Biochemist: The target is an OmpR/PhoB-type domain-containing protein from Sphingobium sp.: MPLKVQRGRLMVMSEPWRTFWDGREIPLFGRMESRYLSLLLRFGEVGLGAFEMLLGEDTSARAVPVHMSRLRKALIGKPVKIENIHGWGYRLKMEDNP

The starting antibody Fv, numbered sequentially along each chain, is: VH: EVQLQQSGAELVKPGASVKLSCKASGYTFTSYFMYWVKQRPGQGPEWIGEIYPGNGDAKFNEKFKSKATLTVDKSSSTAYIQLSSLTSEDSAVYYCSSLQESYSSKELFSYWGQGTTLTVSS VL: DVVMTQTPKFLLVSAGDRVTITCKASQSIFGLVAWYQQKPGQSPKLLIYYAKTRQTGVPDRFTGSGYGTDFTFTISAVQAEDLAVYFCQQLLLPPLTFGGGTKLEIK

In silico complex, binder last:
């Protein structure tokens, strides 16, 4: 069975990795964006180390900002923001949703 | 200092229901998932389910979906687990726990309550 | 669900021995695993997260490694105070399942 994480109107599932807003799939560039979002949904604030562990040893840590840029673009128009925490990681904010 | 303070031990009869509490302090209660764990003597922990106190959304291990109900009271920063149709198989220690990572700590912390012993006995 | 298969279930060792405990995940969890110590009568304590990162204050004799499905936890020179149950937890997606545990006793 696919694994899932949900916070409010956002849901990520595995097998395959897909992301949904209010039950409608968001077209993402690839599966890594869904994986990154899953960590943000889990923890709210996530350090670079966790995102790097998703990349494996063969991939440059410079890929993290690329995946975040793609994820941000997919969330345009939704009351959700991904903020850079300089020198440490990223934060998910659910605007107008306490 | 983060603390998760759980309610006292319970002795209940089969077929009853029980509601256990977990009061959080030292962090913003509505910002982090709270999950519950069942542990019988000599066994590893079992993840029951979790709740996001900010909106009350709950998700369960399928094994526990018909057994457990998770709720929160934001005003008292307290999470609850209600266990229904109790049997001797429900006798265990129950923990509340929260995994948290933040910029202020720069580490992943795993906070645990002290545990509540539930004994189901005729 | 991700099943975490932990071995061995029990270890009896002498002080100073090297201990190795393994967890195998039923599917890749990348490096998203944690290791806990639970001393008798206590709540679990996090020792290692994201496979290899020691939490501040955890002695250097505790180490972790692995990626994908196969993870190891090592105590390089066991001390009497290390008597506990040890277990892993996958941190990728709920349910955030645990290994069955390894009871460590010292002669």
């Amino acid at each position: 069975m696919p694994l899932k994480v949900q916070r409010g109107r956002l849901m990520v599932m595995s097998e395959p990795w897909r992301t949904f807003w209010d039950g409608r799939e968001i077209p993402l560039f690839g599966r890594m964006e869904s994986r990154y979002l899953s960590l943000l949904l889990r923890f709210g604030e996530v350090g670079l180390g966790a995102f790097e562990m998703l990349l494996g040893e063969d991939t440059s840590a410079r890929a993290v900002p690329v995946h975040m840029s793609r994820l941000r673009k997919a969330l345009i128009g939704k009351p959700v923001k991904i903020e850079n925490i300089h020198g440490w990681g990223y934060r998910l904010k659910m605007e107008d949703n306490p | 200092e983060v603390q998760l303070q759980q309610s006292g031990a319970e002795l209940v009869k089969p077929g009853a229901s029980v509601k256990l509490s977990c009061k959080a302090s030292g962090y913003t209660f509505t910002s982090y998932f709270m999950y519950w764990v069942k542990q019988r003597p000599g066994q590893g922990p079992e993840w029951i389910g979790e709740i996001y106190p900010g909106n009350g959304d709950a998700k369960f291990n399928e094994k526990f979906k018909s057994k457990a109900t998770l709720t929160v009271d934001k005003s008292s920063s307290t999470a609850y687990i209600q266990l229904s149709s109790l049997t001797s198989e429900d006798s265990a220690v129950y923990y509340c726990s929260s995994l948290q990572e933040s910029y202020s700590s720069k580490e992943l912390f795993s906070y645990w309550g002290q545990g509540t012993t539930l004994t189901v006995s005729s | 669900d991700v099943v975490m298969t932990q071995t061995p279930k029990f270890l009896l060792v002498s002080a100073g021995d090297r201990v190795t405990i393994t967890c195998k995940a039923s599917q890749s969890i990348f490096g998203l695993v944690a290791w806990y110590q639970q001393k008798p009568g206590q709540s679990p304590k996090l020792l290692i997260y994201y496979a290899k990162t020691r939490q501040t204050g955890v002695p250097d004799r505790f180490t972790g490694s692995g990626y994908g499905t196969d993870f190891t936890f090592t105590i390089s020179a066991v001390q009497a105070e290390d008597l506990a149950v040890y277990f892993c937890q996958q941190l990728l997606l709920p349910p955030l399942t645990f290994g069955g545990g390894t009871k460590l006793e010292i002669k």

Structural biologist: Every structure here, and every gain, loss or lack of effect, is computed rather than measured.

Biochemist: What happens with VH Leu99 to Ile plus VH Ser102 to Trp?

Structural biologist: The pair is predicted to impair binding severely. In CDR-H3, Leu99 only grazes target Phe43, and Ser102 target Glu45 and Trp88. The variant cannot be placed reliably. Tryptophan may be too bulky, but neither mutation is tested alone.

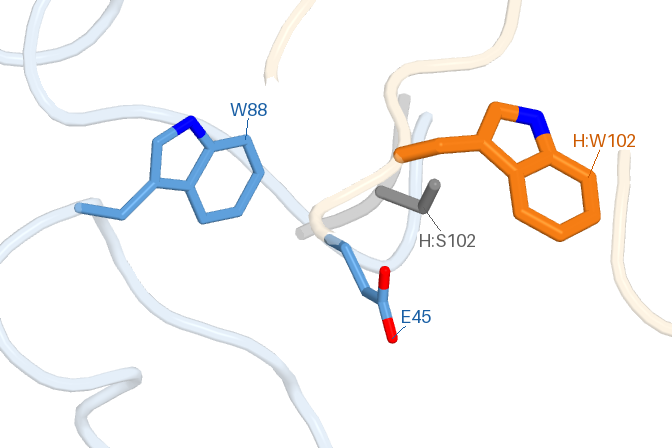
VH Ser102 to Trp near target Glu45 and Trp88, with the old side chain gray, the new one orange and target residues blue. The close-ups each come from a single predicted structure, whose polar contacts are dashed; some don't hold up in repeat predictions, and the text doesn't count them.

Biochemist: And VH Lys59 to Leu with VL Leu93 to Tyr?

Structural biologist: That variant underperforms badly in silico. Lys59 in CDR-H2 brushes target Lys4, while Leu93 in CDR-L3 nestles against target Leu3, Val5 and Trp17. No dependable pose remains. Tyrosine might crowd that hydrophobic patch, though either mutation could be responsible.

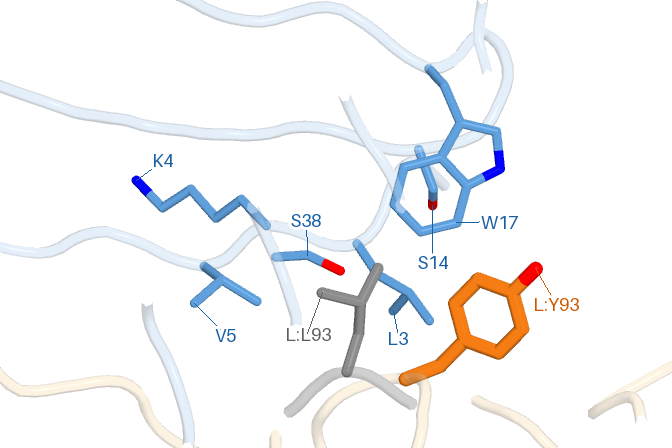
VL Leu93 to Tyr among target Leu3, Val5 and Trp17.

Biochemist: How about VH Gly54 to Lys with VL Leu93 to Lys?

Structural biologist: These are expected to hurt greatly. Gly54 in CDR-H2 has no lasting target contact, and Lys93 would bring charge to the same hydrophobic patch. The variant's placement is uncertain, and the two effects cannot be separated.

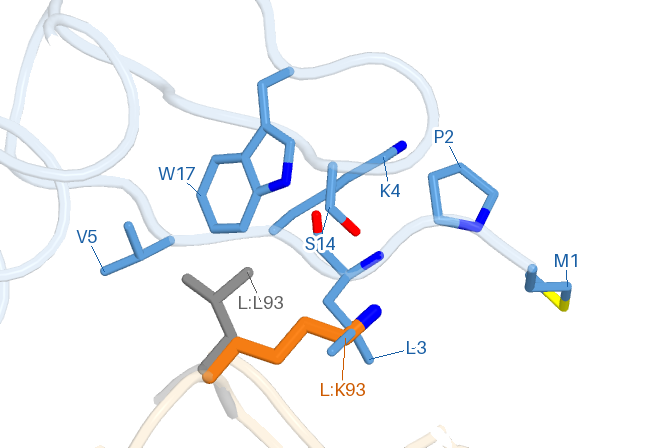
VL Leu93 to Lys, overlaid on the earlier pose, near target Leu3, Val5 and Trp17.

Biochemist: What does VL Leu91 to Ile do?

Structural biologist: The modelled interaction gets stronger, and this becomes the reference. Neither residue steadily touches the target, and VL Leu96 loses its packing against target Arg42, so contacts don't explain the gain. The beta-branched side chain may subtly reshape CDR-L3.

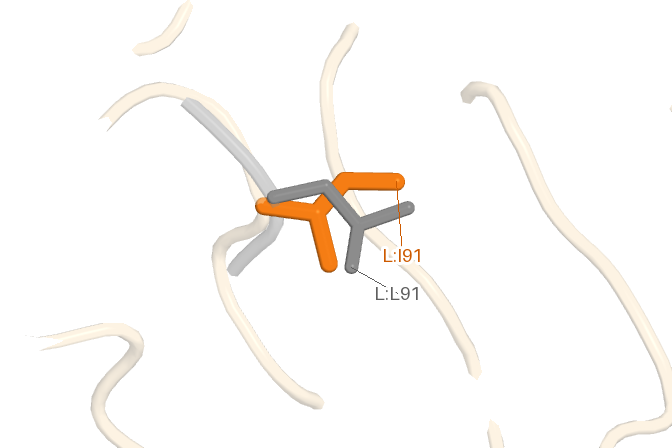
VL Leu91 to Ile, with no target residue close enough to draw.

Biochemist: Next, VH Phe33 to Glu together with VH Glu107 to Arg?

Structural biologist: The combination is computed to be highly unfavorable. Phe33 in CDR-H1 lies against target Arg42, whereas Glu107 in CDR-H3 has no steady partner on the target. With an aromatic ring removed and a charge reversed, no trustworthy complex emerges.

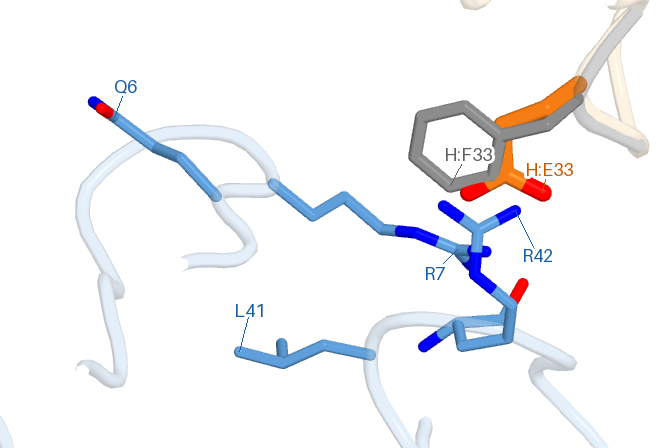
VH Phe33 to Glu, overlaid on the earlier pose, near target Arg7 and Arg42.

Biochemist: And VH Ser110 to Ala?

Structural biologist: Predicted binding is essentially unchanged, so the reference keeps serine. Neither side chain at this CDR-H3 position engages the target, and the hydroxyl seems dispensable.

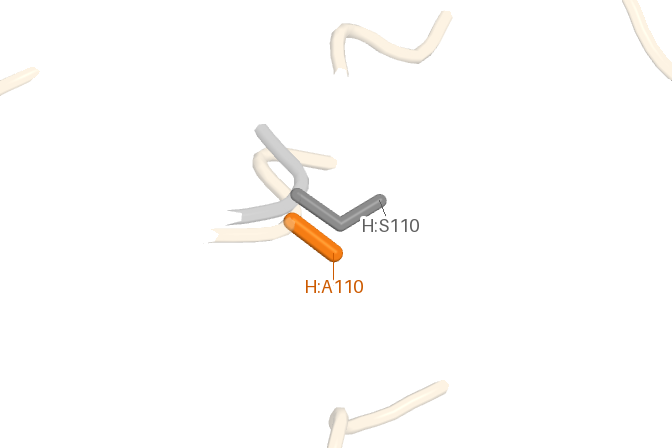
VH Ser110 to Ala, with no target residue within drawing range.

Biochemist: What about VH Phe33 to Glu alone?

Structural biologist: By itself it is expected to hurt badly, again leaving no credible pose. Glutamate beside target Arg42 sounds attractive, but VH Glu50 already forms a salt bridge with that arginine. A second acid probably cannot replace the ring's broad packing surface.

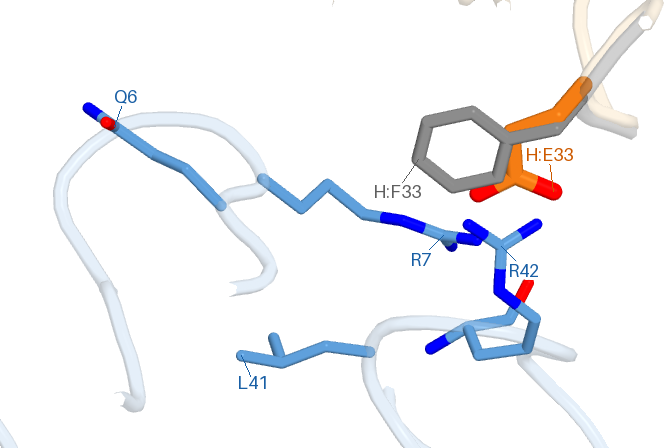
VH Phe33 to Glu, superposed on the earlier pose, beside target Leu41 and Arg42.

Biochemist: How does VL Leu32 to Gly fare?

Structural biologist: It outperforms the reference in silico and replaces it. Leu32 in CDR-L1 rests against target Leu54, while glycine only skims target Met53. Elsewhere, VH Phe33 reaches target Val5, VH Lys59 hydrogen-bonds to the backbone of target Lys4, and VH Lys106 uses its backbone to bond with target Trp88. VL Gln27, Leu92 and Leu93 lose contact with target Glu15, Trp17 and Val5, respectively. Glycine may let the Fv settle differently.

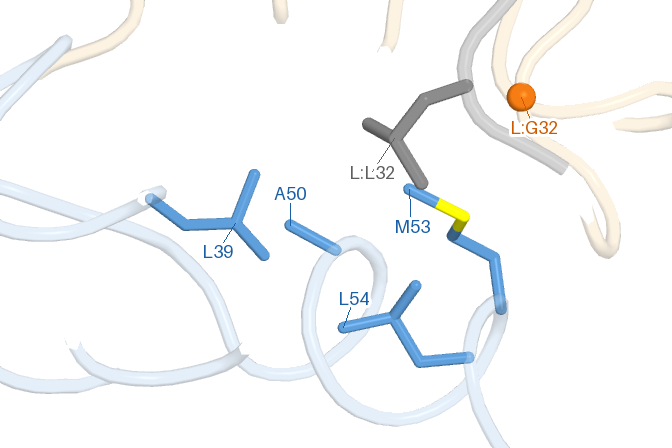
VL Leu32 to Gly near target Met53 and Leu54.

Biochemist: And VH Glu107 to Arg on its own?

Structural biologist: The modelled interaction gets much weaker. Unlike glutamate, arginine grazes target Trp88, and VL Leu93 gains packing with target Trp17. However, VH Phe33 loses target Val5 and VH Leu108 loses target Phe43. Reversing the charge next to VH Lys106 may unsettle CDR-H3.

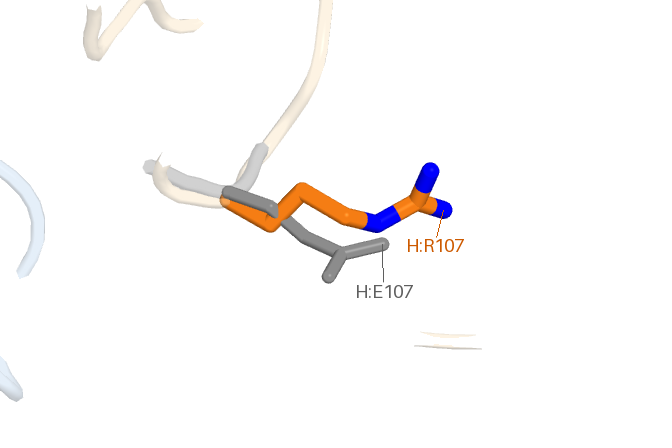
VH Glu107 to Arg, with no target residue near enough to show.

Biochemist: What follows from VL Gly32 to Ser?

Structural biologist: It is predicted to impair binding sharply. Glycine sits lightly against target Met53, and serine yields no reliable arrangement. Size alone cannot explain this, since the larger leucine allows a pose. Perhaps glycine permits a special backbone shape, and serine offers neither that freedom nor leucine's hydrophobic contact.

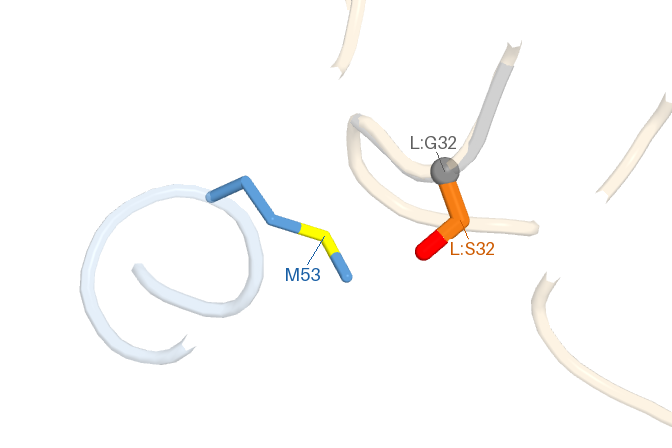
VL Gly32 to Ser, overlaid on the earlier pose, beside target Met53.

Biochemist: And its neighbor, VL Phe30 to Val?

Structural biologist: That is computed to be strongly unfavorable. Phenylalanine spans target Arg35, Met53 and Leu54, and valine keeps only the last two. VL framework residue Tyr67 also loses target Leu55. The ring's reach to the arginine seems to matter beyond simple hydrophobicity.

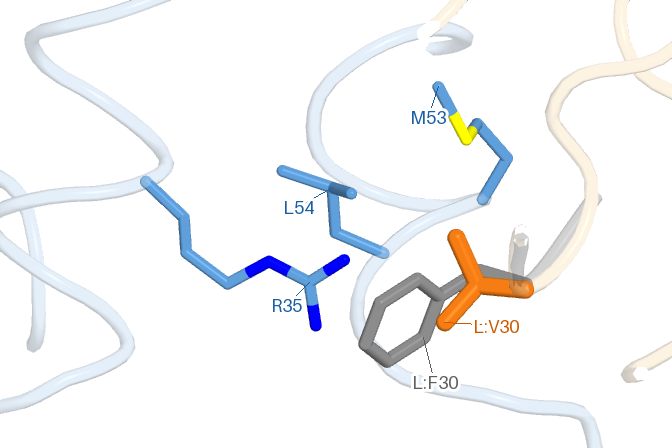
VL Phe30 to Val with target Arg35, Met53 and Leu54.

Biochemist: What about VH Tyr103 to Lys combined with VH Ser110 to Ala?

Structural biologist: Together they are expected to help, and both enter the reference. Tyr103 in CDR-H3 lies against target Ile85 and Trp88, and its backbone hydrogen-bonds to target Glu45. Lysine keeps the Trp88 contact and forms a salt bridge with Glu45, despite the like charge of target Arg91 nearby. Ala110 stays clear of the target and is neutral in the earlier variant, so lysine is the likelier cause.

Around them, VH Ser102 and Lys106 gain hydrogen bonds to target Trp88 and Gly87, and VH Phe33 trades target Val5 for Phe43. VH Tyr52 loses its bond to target Arg7, and VH Glu101 its contact with target Val46.

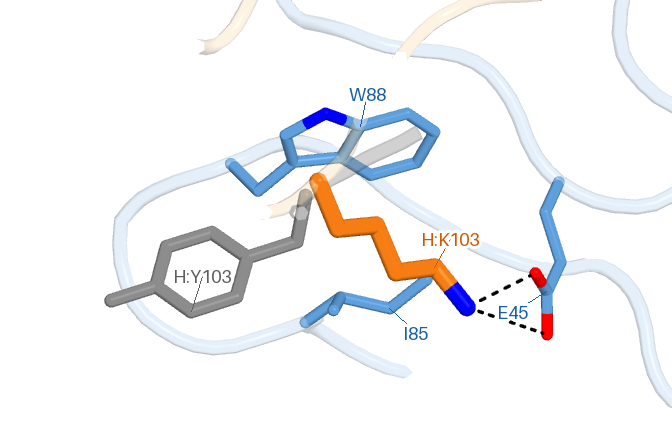
VH Tyr103 to Lys, with the old binder overlaid on the new pose, near target Glu45, Ile85 and Trp88.

Biochemist: How does VL Leu96 to Ser compare?

Structural biologist: It underperforms by a wide margin in silico. Both residues make only glancing contact with target Arg42, and VL Pro94 even gains target Leu3, so the contacts offer no explanation. Leucine may support CDR-L3 or the pairing of VH and VL.

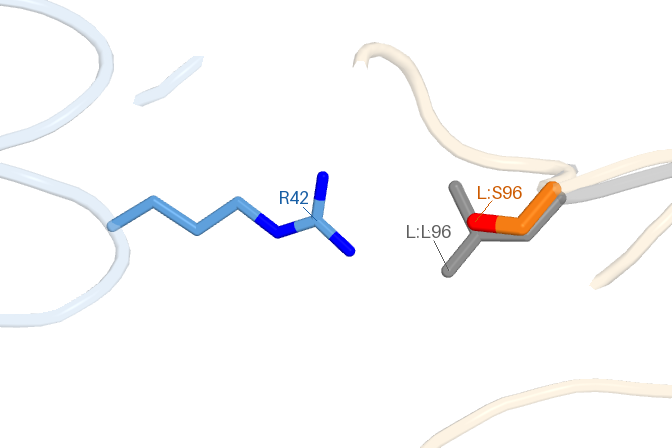
VL Leu96 to Ser beside target Arg42.

Biochemist: And VH Lys103 to Leu?

Structural biologist: The modelled interaction weakens greatly. Leucine still touches target Glu45 and Trp88, but the salt bridge is gone. Relieving the repulsion from target Arg91 apparently doesn't compensate. With the tyrosine comparison, this suggests that the position rewards a polar interaction with Glu45, especially a charge pair.

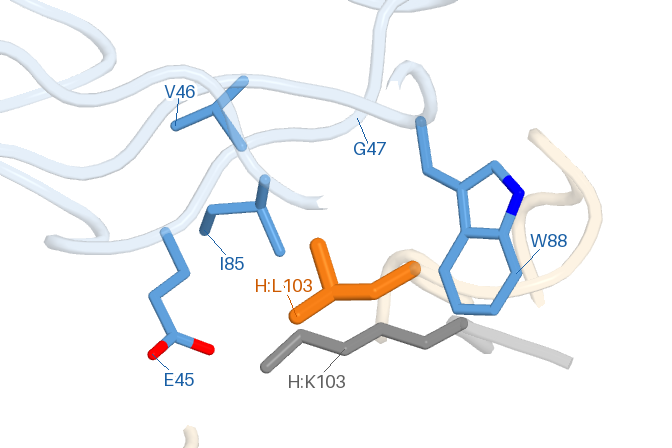
VH Lys103 to Leu near target Glu45, Ile85 and Trp88.

Biochemist: What happens with VL Tyr50 to Gly plus VL Leu93 to Arg?

Structural biologist: They are predicted to impair binding heavily. Tyr50 in CDR-L2 covers target Gly49, Ala50 and Met53 along a helix, and Leu93 meets target Leu3 and Trp17. The variant has no convincing pose. Losing the ring or adding charge to a hydrophobic patch could each account for that.

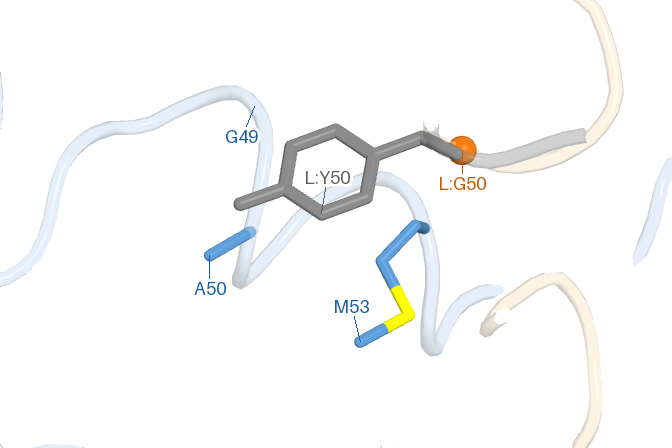
VL Tyr50 to Gly, overlaid on the earlier pose, near target Gly49, Ala50 and Met53.

Biochemist: And VH Glu101 to Arg?

Structural biologist: This is computed to be very unfavorable. Glu101 in CDR-H3 hydrogen-bonds to the backbone of target Gly47 and leans against target Trp88. With arginine, the complex cannot be modelled with confidence. A longer, positive side chain presumably cannot replace a carboxylate accepting a backbone hydrogen bond.

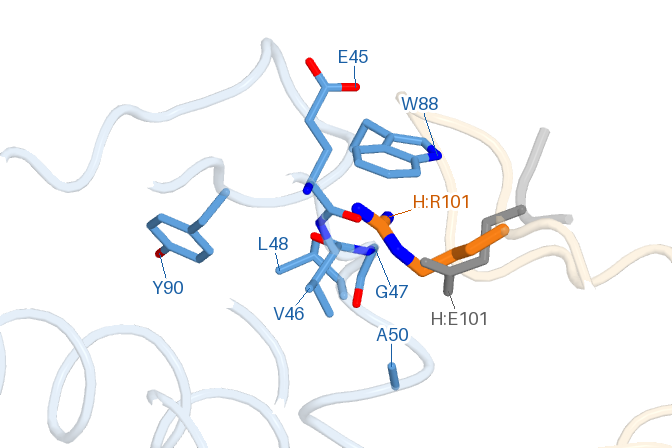
VH Glu101 to Arg, overlaid on the earlier pose, near target Gly47 and Trp88.

Biochemist: Which design comes out best overall?

Structural biologist: The one carrying VL Leu91 to Ile, VL Leu32 to Gly, VH Tyr103 to Lys and VH Ser110 to Ala. It far outperforms the start in silico, with a confidently predicted interface: VH: EVQLQQSGAELVKPGASVKLSCKASGYTFTSYFMYWVKQRPGQGPEWIGEIYPGNGDAKFNEKFKSKATLTVDKSSSTAYIQLSSLTSEDSAVYYCSSLQESKSSKELFAYWGQGTTLTVSS VL: DVVMTQTPKFLLVSAGDRVTITCKASQSIFGGVAWYQQKPGQSPKLLIYYAKTRQTGVPDRFTGSGYGTDFTFTISAVQAEDLAVYFCQQILLPPLTFGGGTKLEIK

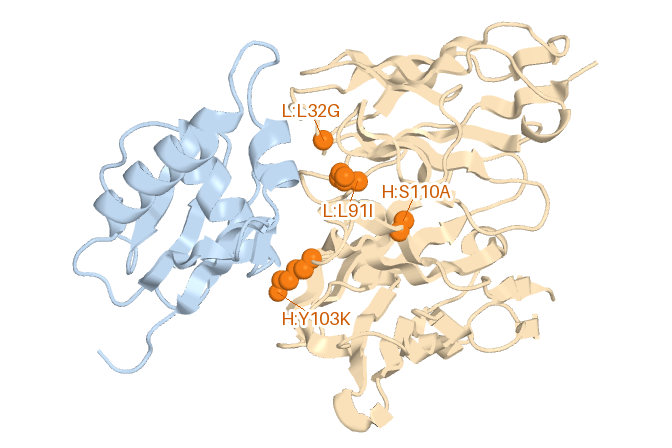
The whole final complex, with the target pale blue, the binder pale orange and side chains that differ from the start as orange spheres.

Biochemist: So what does this target want from a binder?

Structural biologist: Around target Glu45, Gly47 and Trp88, the predictions favor a CDR-H3 with lysine at VH 103 and glutamate at VH 101, supported by hydrogen bonds from VH Ser102 and Lys106. Target Arg42 is held by an aromatic ring and an acid, VH Phe33 and Glu50. The target surface around Met53 and Leu54 takes the aromatic VL Phe30, Tyr50 and Tyr67, with glycine preferred at VL 32. VL Leu93 suits the hydrophobic target Leu3 and Trp17, although its replacements are only tested in pairs.

The predictions argue against reversing the charge at VH 101 or 107, exchanging VH Lys103 for leucine, removing the rings at VH 33 or VL 30, and placing serine at VL 32 or 96. They also favor isoleucine at VL 91, so positions with little or no target contact still deserve care.